# Designing a minibinder against a DUF4258 domain-containing protein

Target sequence: MSKNLQSTCKKKNKENQRRGKRNRQRGAELQRLAVNTAKGYELEAFNRDRGGAQHEMGDVEIEGKYYGCKRRKTIATWVKPEKQEIGVVIREDRGEPYMVVPLDHYCLLLSLIKNTV

Starting binder: NRLDRTRSFVDKYVAGRPGLRATVEPVPLSDSDDSTVYLVTIRFYDADDEDGEPLSTYTIRVRVRR

Predicted starting complex, target first:
């Protein structure tokens, strides 16, 4: 008696489609979070999703500047600032340094700059 | 006014962080016919460290029109 291999293939394709949809939804959620966070500080912000392809400069625009959004289930604990830290300076060996800053702190700083004389 | 907006943004930021508190201290620097400029000092503290130094301090100038 042969097994129905087509039923197994249809199940895998359905799971792949569901996985793809969840990944796109998770990406879109981060973009919305970033825009809404910025708007909470009265910053002009727009979702510029690359999947929609209107603008190739980035995923999110805040006050005329462009940002990428990357979402993972987890990120390393050592890149997250401690309570007393503004951010974490990171680099690869021989690489350029980067700053990891909480999103809402960055938006606060932008709003303070916008409010100053 | 921009001073009220500054207070609101600081309050919003602190509301999302239960172990943090902040102060916003405006001091008038100058007056003109239609506005006052304030030097605004913003200090963040560990809410659990009553006697501690500020974790961070920001100083900005804010113009408020009459």

All structures and binding effects described here, however plausible, are computed predictions and have not been measured.

## Candidate 1

The starting binder is the first reference, the design to beat. Its Lys12, in the helix, rests against the target's Gly40 and Tyr41, while Glu50, in a loop, makes no lasting contact. What follows from arginine in place of Lys12 and proline in place of Glu50?

Prediction: Binding is essentially unchanged, so the reference stays. Arg12 keeps both contacts and adds a hydrogen bond to the Gly40 backbone, with no evident benefit. Pro50 stays clear of the target.

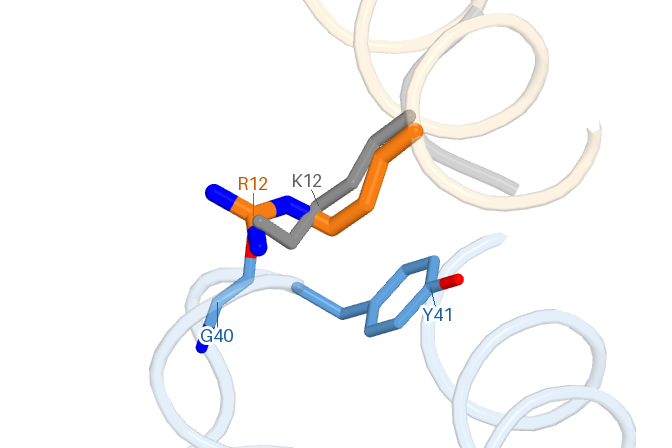
Arginine in place of Lys12 near Gly40 and Tyr41, with the old side chain gray, the new one orange and target residues blue. These views use one predicted model apiece and draw its polar contacts as dashes; a bond that most other predictions lack is treated as absent in the text.

## Candidate 2

The binder's helical Phe9 touches the target's Tyr41, Glu42 and Ser111; Gly16 and Ser32 have no steady partners. What about valine in place of Phe9, serine in place of Gly16 and threonine in place of Ser32?

Prediction: The mutations are predicted to be advantageous, and this becomes the reference. Val9 keeps those contacts and adds the target's Leu108, Ser16 hydrogen-bonds to Asp104, and Thr32 makes no contact. A compact side chain at 9 may let the helix seat better, though no mutation is isolated.

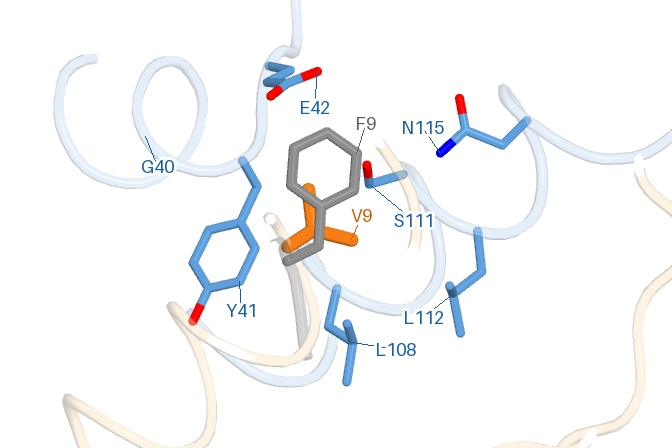
Valine in place of Phe9, with the target's Tyr41, Glu42, Leu108 and Ser111.

## Candidate 3

The binder's Arg17, in a loop, and Asp46, in the second strand, form salt bridges with the target's Asp104 and Lys83, respectively. How does it fare with isoleucine in place of Arg17 and arginine in place of Asp46?

Prediction: Both are predicted to be tolerated, and the reference stands. The two bridges disappear, as does Ser16's hydrogen bond. These links apparently add little, perhaps because water competes for exposed charges.

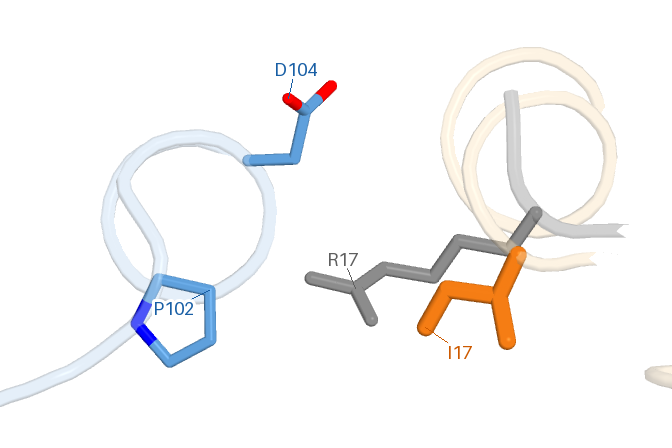
Isoleucine in place of Arg17, with the target's Pro102 and Asp104.

## Candidate 4

The binder's Arg5 pairs with the target's Glu42, Val9 sits against Tyr41, Glu42, Leu108 and Ser111, and third-strand Ile60 touches Leu112 and Thr116. What happens with leucine in place of Arg5, asparagine in place of Val9 and phenylalanine in place of Ile60?

Prediction: Predicted binding is reduced, and the candidate is dropped. The binder cannot be placed reliably, so its contacts are unknown. The lost charge, a polar group amid nonpolar packing or crowding at 60 could each contribute.

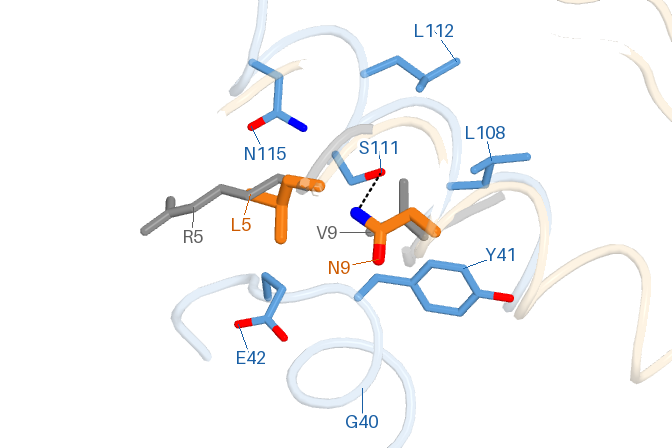
Asparagine in place of Val9 and leucine in place of Arg5, with the target's Tyr41, Glu42, Leu108 and Ser111.

## Candidate 5

The binder's Tyr13 lies against the target's Tyr41, Asp104, His105 and Leu108, hydrogen-bonding to His105. What is the effect of valine in place of Tyr13, with alanine in place of Arg5, the partner of Glu42?

Prediction: The pair is predicted to destabilize the complex and is not kept. No dependable arrangement emerges. Valine has neither tyrosine's broad ring nor its hydroxyl, a plausible cause, although shortening Arg5 may also matter.

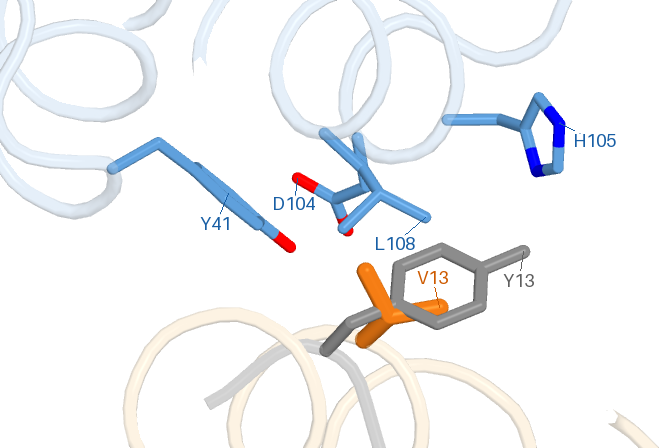
Valine in place of Tyr13, with the target's Tyr41, Asp104, His105 and Leu108.

## Candidate 6

The binder's Asp46 pairs with the target's Lys83, and Ile60 meets Leu112 and Thr116. What comes of alanine in place of Asp46 and threonine in place of Ile60?

Prediction: These mutations are predicted to diminish binding, leaving the reference as it is. The binder's position is uncertain. Since candidate 3 loses Asp46 harmlessly, suspicion falls on threonine, which offers Leu112 less nonpolar surface.

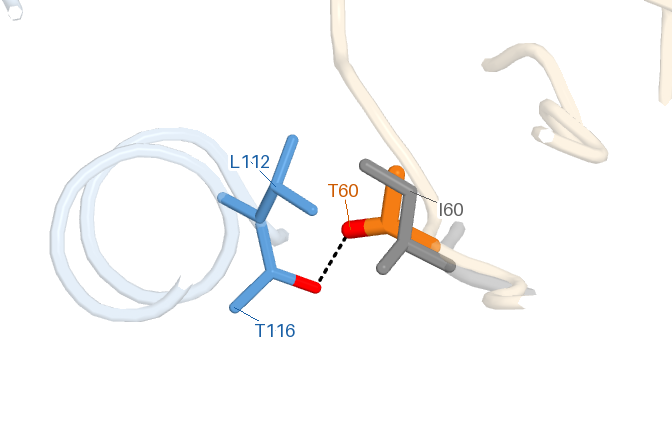
Threonine in place of Ile60, with the target's Leu112 and Thr116.

## Candidate 7

The binder's Lys12 borders the target's Gly40 and Tyr41, while Ile60 lies against Leu112 and Thr116. What about leucine in place of Lys12 and arginine in place of Ile60?

Prediction: The combination is predicted to be severely damaging and is discarded. No trustworthy model of the complex results. Forcing a charge against Leu112 is a likely cause, though Leu12 may share the blame.

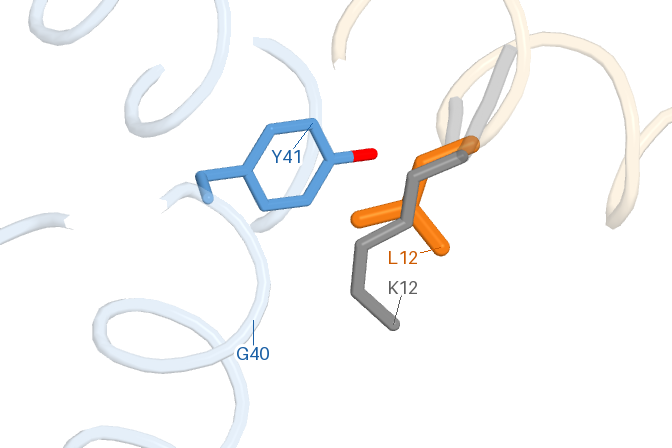
Leucine in place of Lys12, with the target's Gly40 and Tyr41.

## Candidate 8

The binder's Arg2 touches the target's Asn115, Lys12 touches Gly40 and Tyr41, and third-strand Val62 grazes Asn115 and Val117. What results from glutamate in place of both Arg2 and Lys12, plus tyrosine in place of Val62?

Prediction: Binding is about the same, and the reference holds. Glu2 hydrogen-bonds to Asn115, Glu12 retains Tyr41, and Tyr62 hydrogen-bonds to the target's Leu112 backbone. The binder's Arg5 trades its salt bridge for hydrogen bonds to Ser111. Gains and losses may cancel, and neither 2 nor 12 seems to need a positive charge.

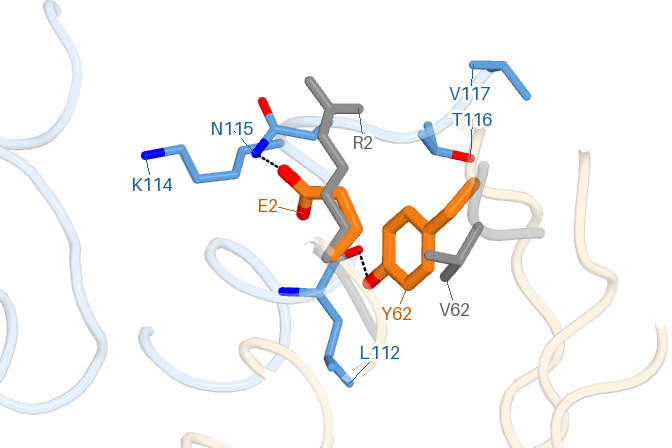
Tyrosine in place of Val62 and glutamate in place of Arg2, with the target's Leu112, Asn115 and Thr116.

## Candidate 9

The binder's Val9 nestles among the target's Tyr41, Glu42, Leu108 and Ser111, with Lys12 beside Gly40 and Tyr41. How does it respond to arginine in place of Val9 and tryptophan in place of Lys12?

Prediction: Predicted binding is reduced, so neither is retained. Trp12 preserves the old contacts, but Arg9 reaches only Tyr41 and forms no bridge with Glu42. A long, charged side chain probably fits poorly there.

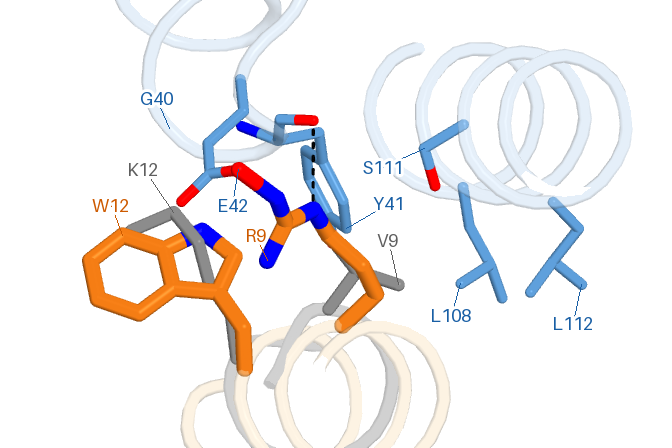
Arginine in place of Val9 and tryptophan in place of Lys12, with the target's Gly40, Tyr41, Glu42 and Leu108.

## Candidate 10

The binder's helical Thr6 only brushes the target's Leu112 and Asn115, as third-strand Ser56 does Ile86. What follows from valine in place of Thr6 and threonine in place of Ser56?

Prediction: The pair is predicted to stabilize the complex, giving a new reference. Val6 settles against Asn115 and Thr56 against Ile86, although Arg5's salt bridge is lost. Each mutation adds a methyl group, which may firm up a loose contact.

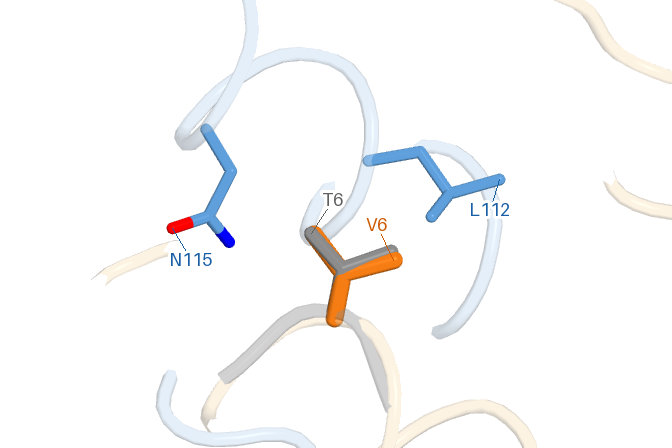
Valine in place of Thr6, with the target's Leu112 and Asn115.

## Candidate 11

In the binder's third strand, Leu55 touches the target's Gln84 and Thr56 touches Ile86. What happens with histidine in place of Leu55 and alanine in place of Thr56?

Prediction: The mutations are predicted to be tolerated, but are not adopted. Both contacts become faint, suggesting that this patch contributes little and that Val6 may matter more in the previous gain.

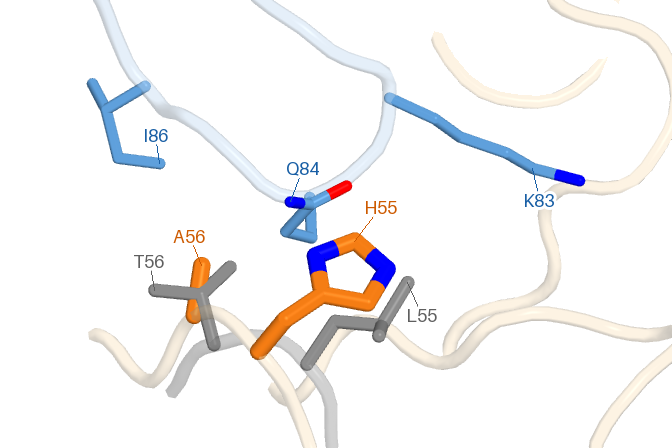
Histidine in place of Leu55 and alanine in place of Thr56, with the target's Lys83, Gln84 and Ile86.

## Candidate 12

The binder's third-strand Tyr58 hydrogen-bonds to the target's His105 and also covers Leu109 and Leu112. Second-strand Ile42 meets Leu112, and Lys12 meets Gly40 and Tyr41. What about asparagine in place of Lys12, methionine in place of Ile42 and glutamate in place of Tyr58?

Prediction: Predicted binding is sharply reduced, and the reference remains. Asn12 hydrogen-bonds to Tyr41 and Met42 keeps Leu112. Glu58 loses His105 and puts a charge beside two leucines, probably the greatest cost.

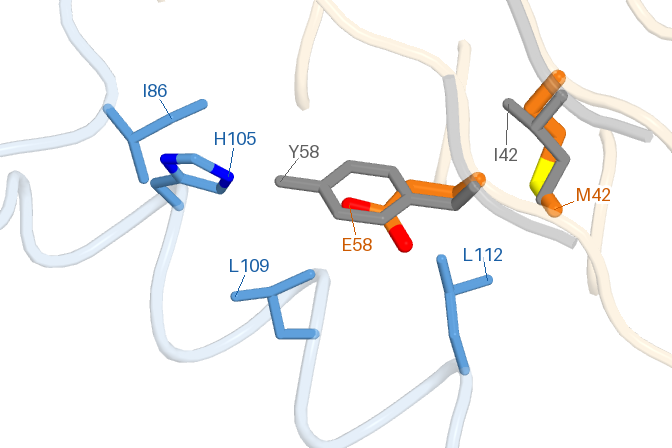
Glutamate in place of Tyr58 and methionine in place of Ile42, with the target's His105, Leu109 and Leu112.

## Candidate 13

The binder's Tyr58 spans the target's His105, Leu109 and Leu112, while Arg61 makes backbone hydrogen bonds with Thr116 and Val117. What is the effect of threonine in place of Tyr58 and histidine in place of Arg61?

Prediction: They are predicted to diminish binding greatly and are set aside. His61 keeps the Val117 bond but not the one to Thr116. Thr58 has no steady contact, and the binder's Phe44 loses the target's Leu108. The missing tyrosine ring again seems the likeliest cause.

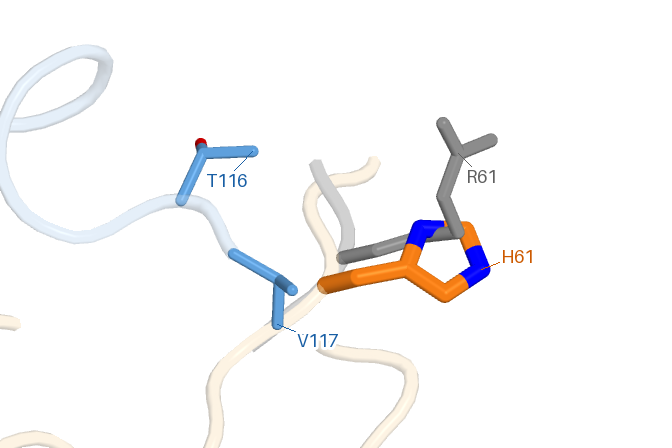
Histidine in place of Arg61, with the target's Thr116 and Val117.

## Candidate 14

The binder's Tyr13 contacts the target's Tyr41, Asp104, His105 and Leu108, and Ser16 hydrogen-bonds to Asp104. What comes of arginine in place of Tyr13 and tryptophan in place of Ser16?

Prediction: The pair is predicted to destabilize the complex strongly and is rejected. How the binder would sit is unclear. Losing the ring at 13, adding bulk at 16, or both may be responsible.

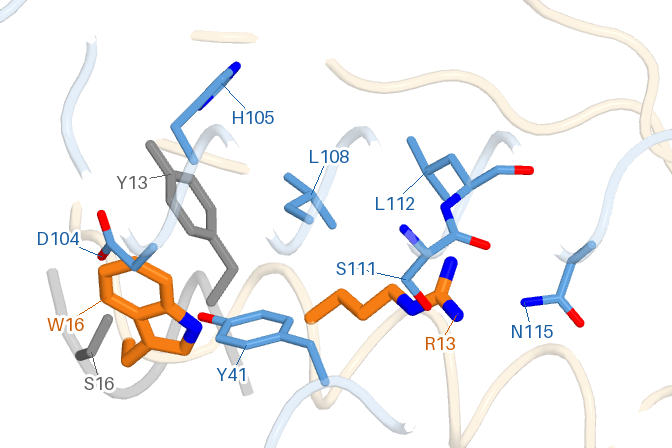
Arginine in place of Tyr13 and tryptophan in place of Ser16, laid onto the reference's pose near the target's Tyr41, Asp104, His105 and Leu108.

## Candidate 15

In the binder's helix, Arg2 hydrogen-bonds to the target's Asn115, and Ser8 scarcely reaches Glu42. How does it fare with alanine in place of Arg2 and arginine in place of Ser8?

Prediction: Predicted binding is improved, making this the reference. Ala2 bonds to Asn115 through its backbone, so a long side chain seems unnecessary. Arg8 forms a salt bridge with Glu42, a plausible source of the gain.

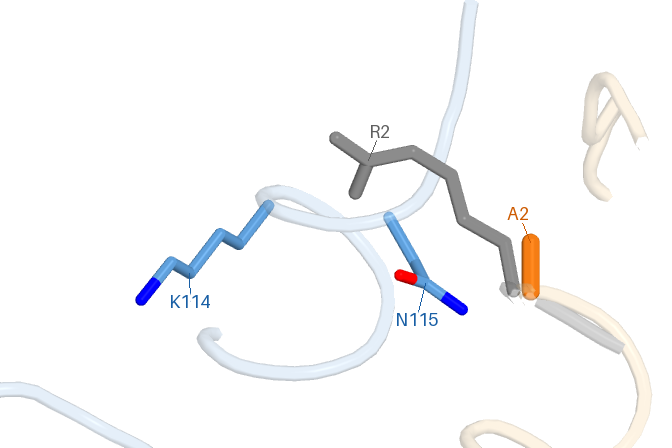
Alanine in place of Arg2, with the target's Lys114 and Asn115.

## Candidate 16

The binder's Ala2 makes a backbone hydrogen bond to the target's Asn115, while first-strand Leu20 has no lasting partner. What results from glycine in place of Ala2 and tyrosine in place of Leu20?

Prediction: The mutations are predicted to boost binding and join the reference. Gly2 keeps the bond, and Tyr20 lies against the target's Lys83 and hydrogen-bonds to its backbone, probably extending the interface usefully. The binder's Val6 gains Leu112, while Ser16 loses its bond to Asp104.

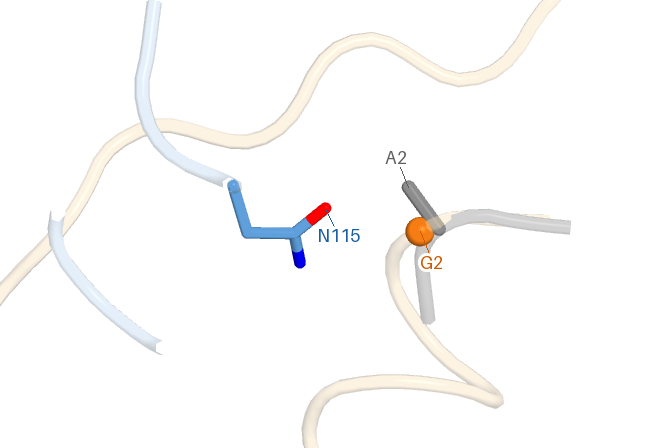
Glycine in place of Ala2, with the target's Asn115.

## Candidate 17

The binder's Pro28, in the first strand, has no steady target contact; Ile60 touches the target's Leu112 and Thr116. What about valine in place of Pro28 and leucine in place of Ile60?

Prediction: The pair is predicted to be damaging, so the reference stays. Leu60 keeps both partners and Val28 gains none, though Tyr58 loses Leu112. The contacts explain little; isoleucine's branching may suit the strand better, or Pro28 may support the fold.

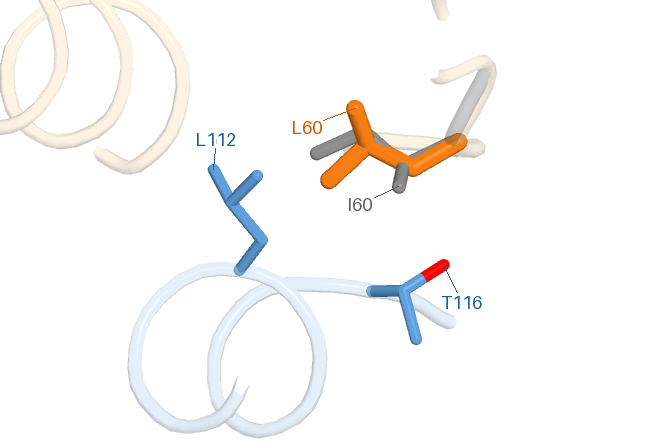
Leucine in place of Ile60, with the target's Leu112 and Thr116.

## Candidate 18

The binder's Arg8 pairs with the target's Glu42, Tyr13 contacts Tyr41, Asp104, His105 and Leu108, and Ser16 skims Tyr41 and Asp104. What happens with alanine in place of Arg8, arginine in place of Tyr13 and tyrosine in place of Ser16?

Prediction: Predicted binding is greatly reduced, and the candidate is dropped. Arg13 keeps much of tyrosine's contact and bridges to Asp104, which Tyr16 also touches. However, Glu42 loses its bridges to both Arg8 and Arg5, and Gly2 releases Asn115. The new charge pair apparently cannot offset these losses and the missing ring.

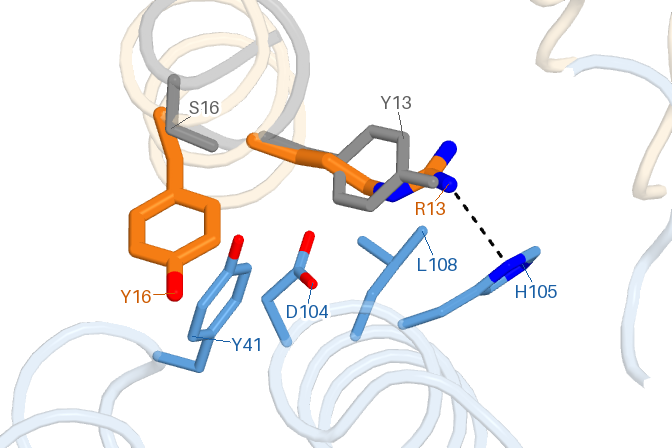
Arginine in place of Tyr13 and tyrosine in place of Ser16, with the target's Tyr41, Asp104, His105 and Leu108.

## What the predictions favor

The best design is candidate 16, with a confidently modelled interface and far better predicted binding than the start. It carries Gly2, Val6, Arg8, Val9, Ser16, Tyr20, Thr32 and Thr56.

Final binder: NGLDRVRRVVDKYVASRPGYRATVEPVPLSDTDDSTVYLVTIRFYDADDEDGEPLTTYTIRVRVRR

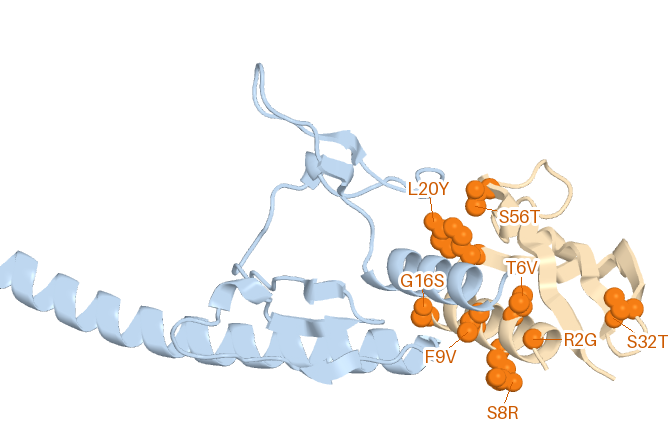
The final complex, with the target pale blue, the binder pale orange and side chains that differ from the start as orange spheres.

Because mutations always come in groups, individual preferences are inferences. The predictions favor covering the target's Tyr41, Leu108, Leu109 and Leu112 with well-fitted nonpolar surface: valines at binder positions 6 and 9, isoleucine at 60, and the retained Ile42 and Phe44. Tyrosines at 13 and 58 appear central, each combining a broad ring with a hydrogen bond to the target's His105.

Around this core, they favor arginines at 5 and 8 facing the target's Glu42, tyrosine at 20 against Lys83, and backbone bonds from positions 2 and 61 to the target's last residues. Binder positions 2, 17, 46, 55 and 56 look permissive, and 12 accepts either charge.

The changes to avoid are replacing tyrosine 13 or 58, putting asparagine or arginine at 9, exchanging Ile60 even for a similar residue, and, less certainly, adding a bulky ring at 16.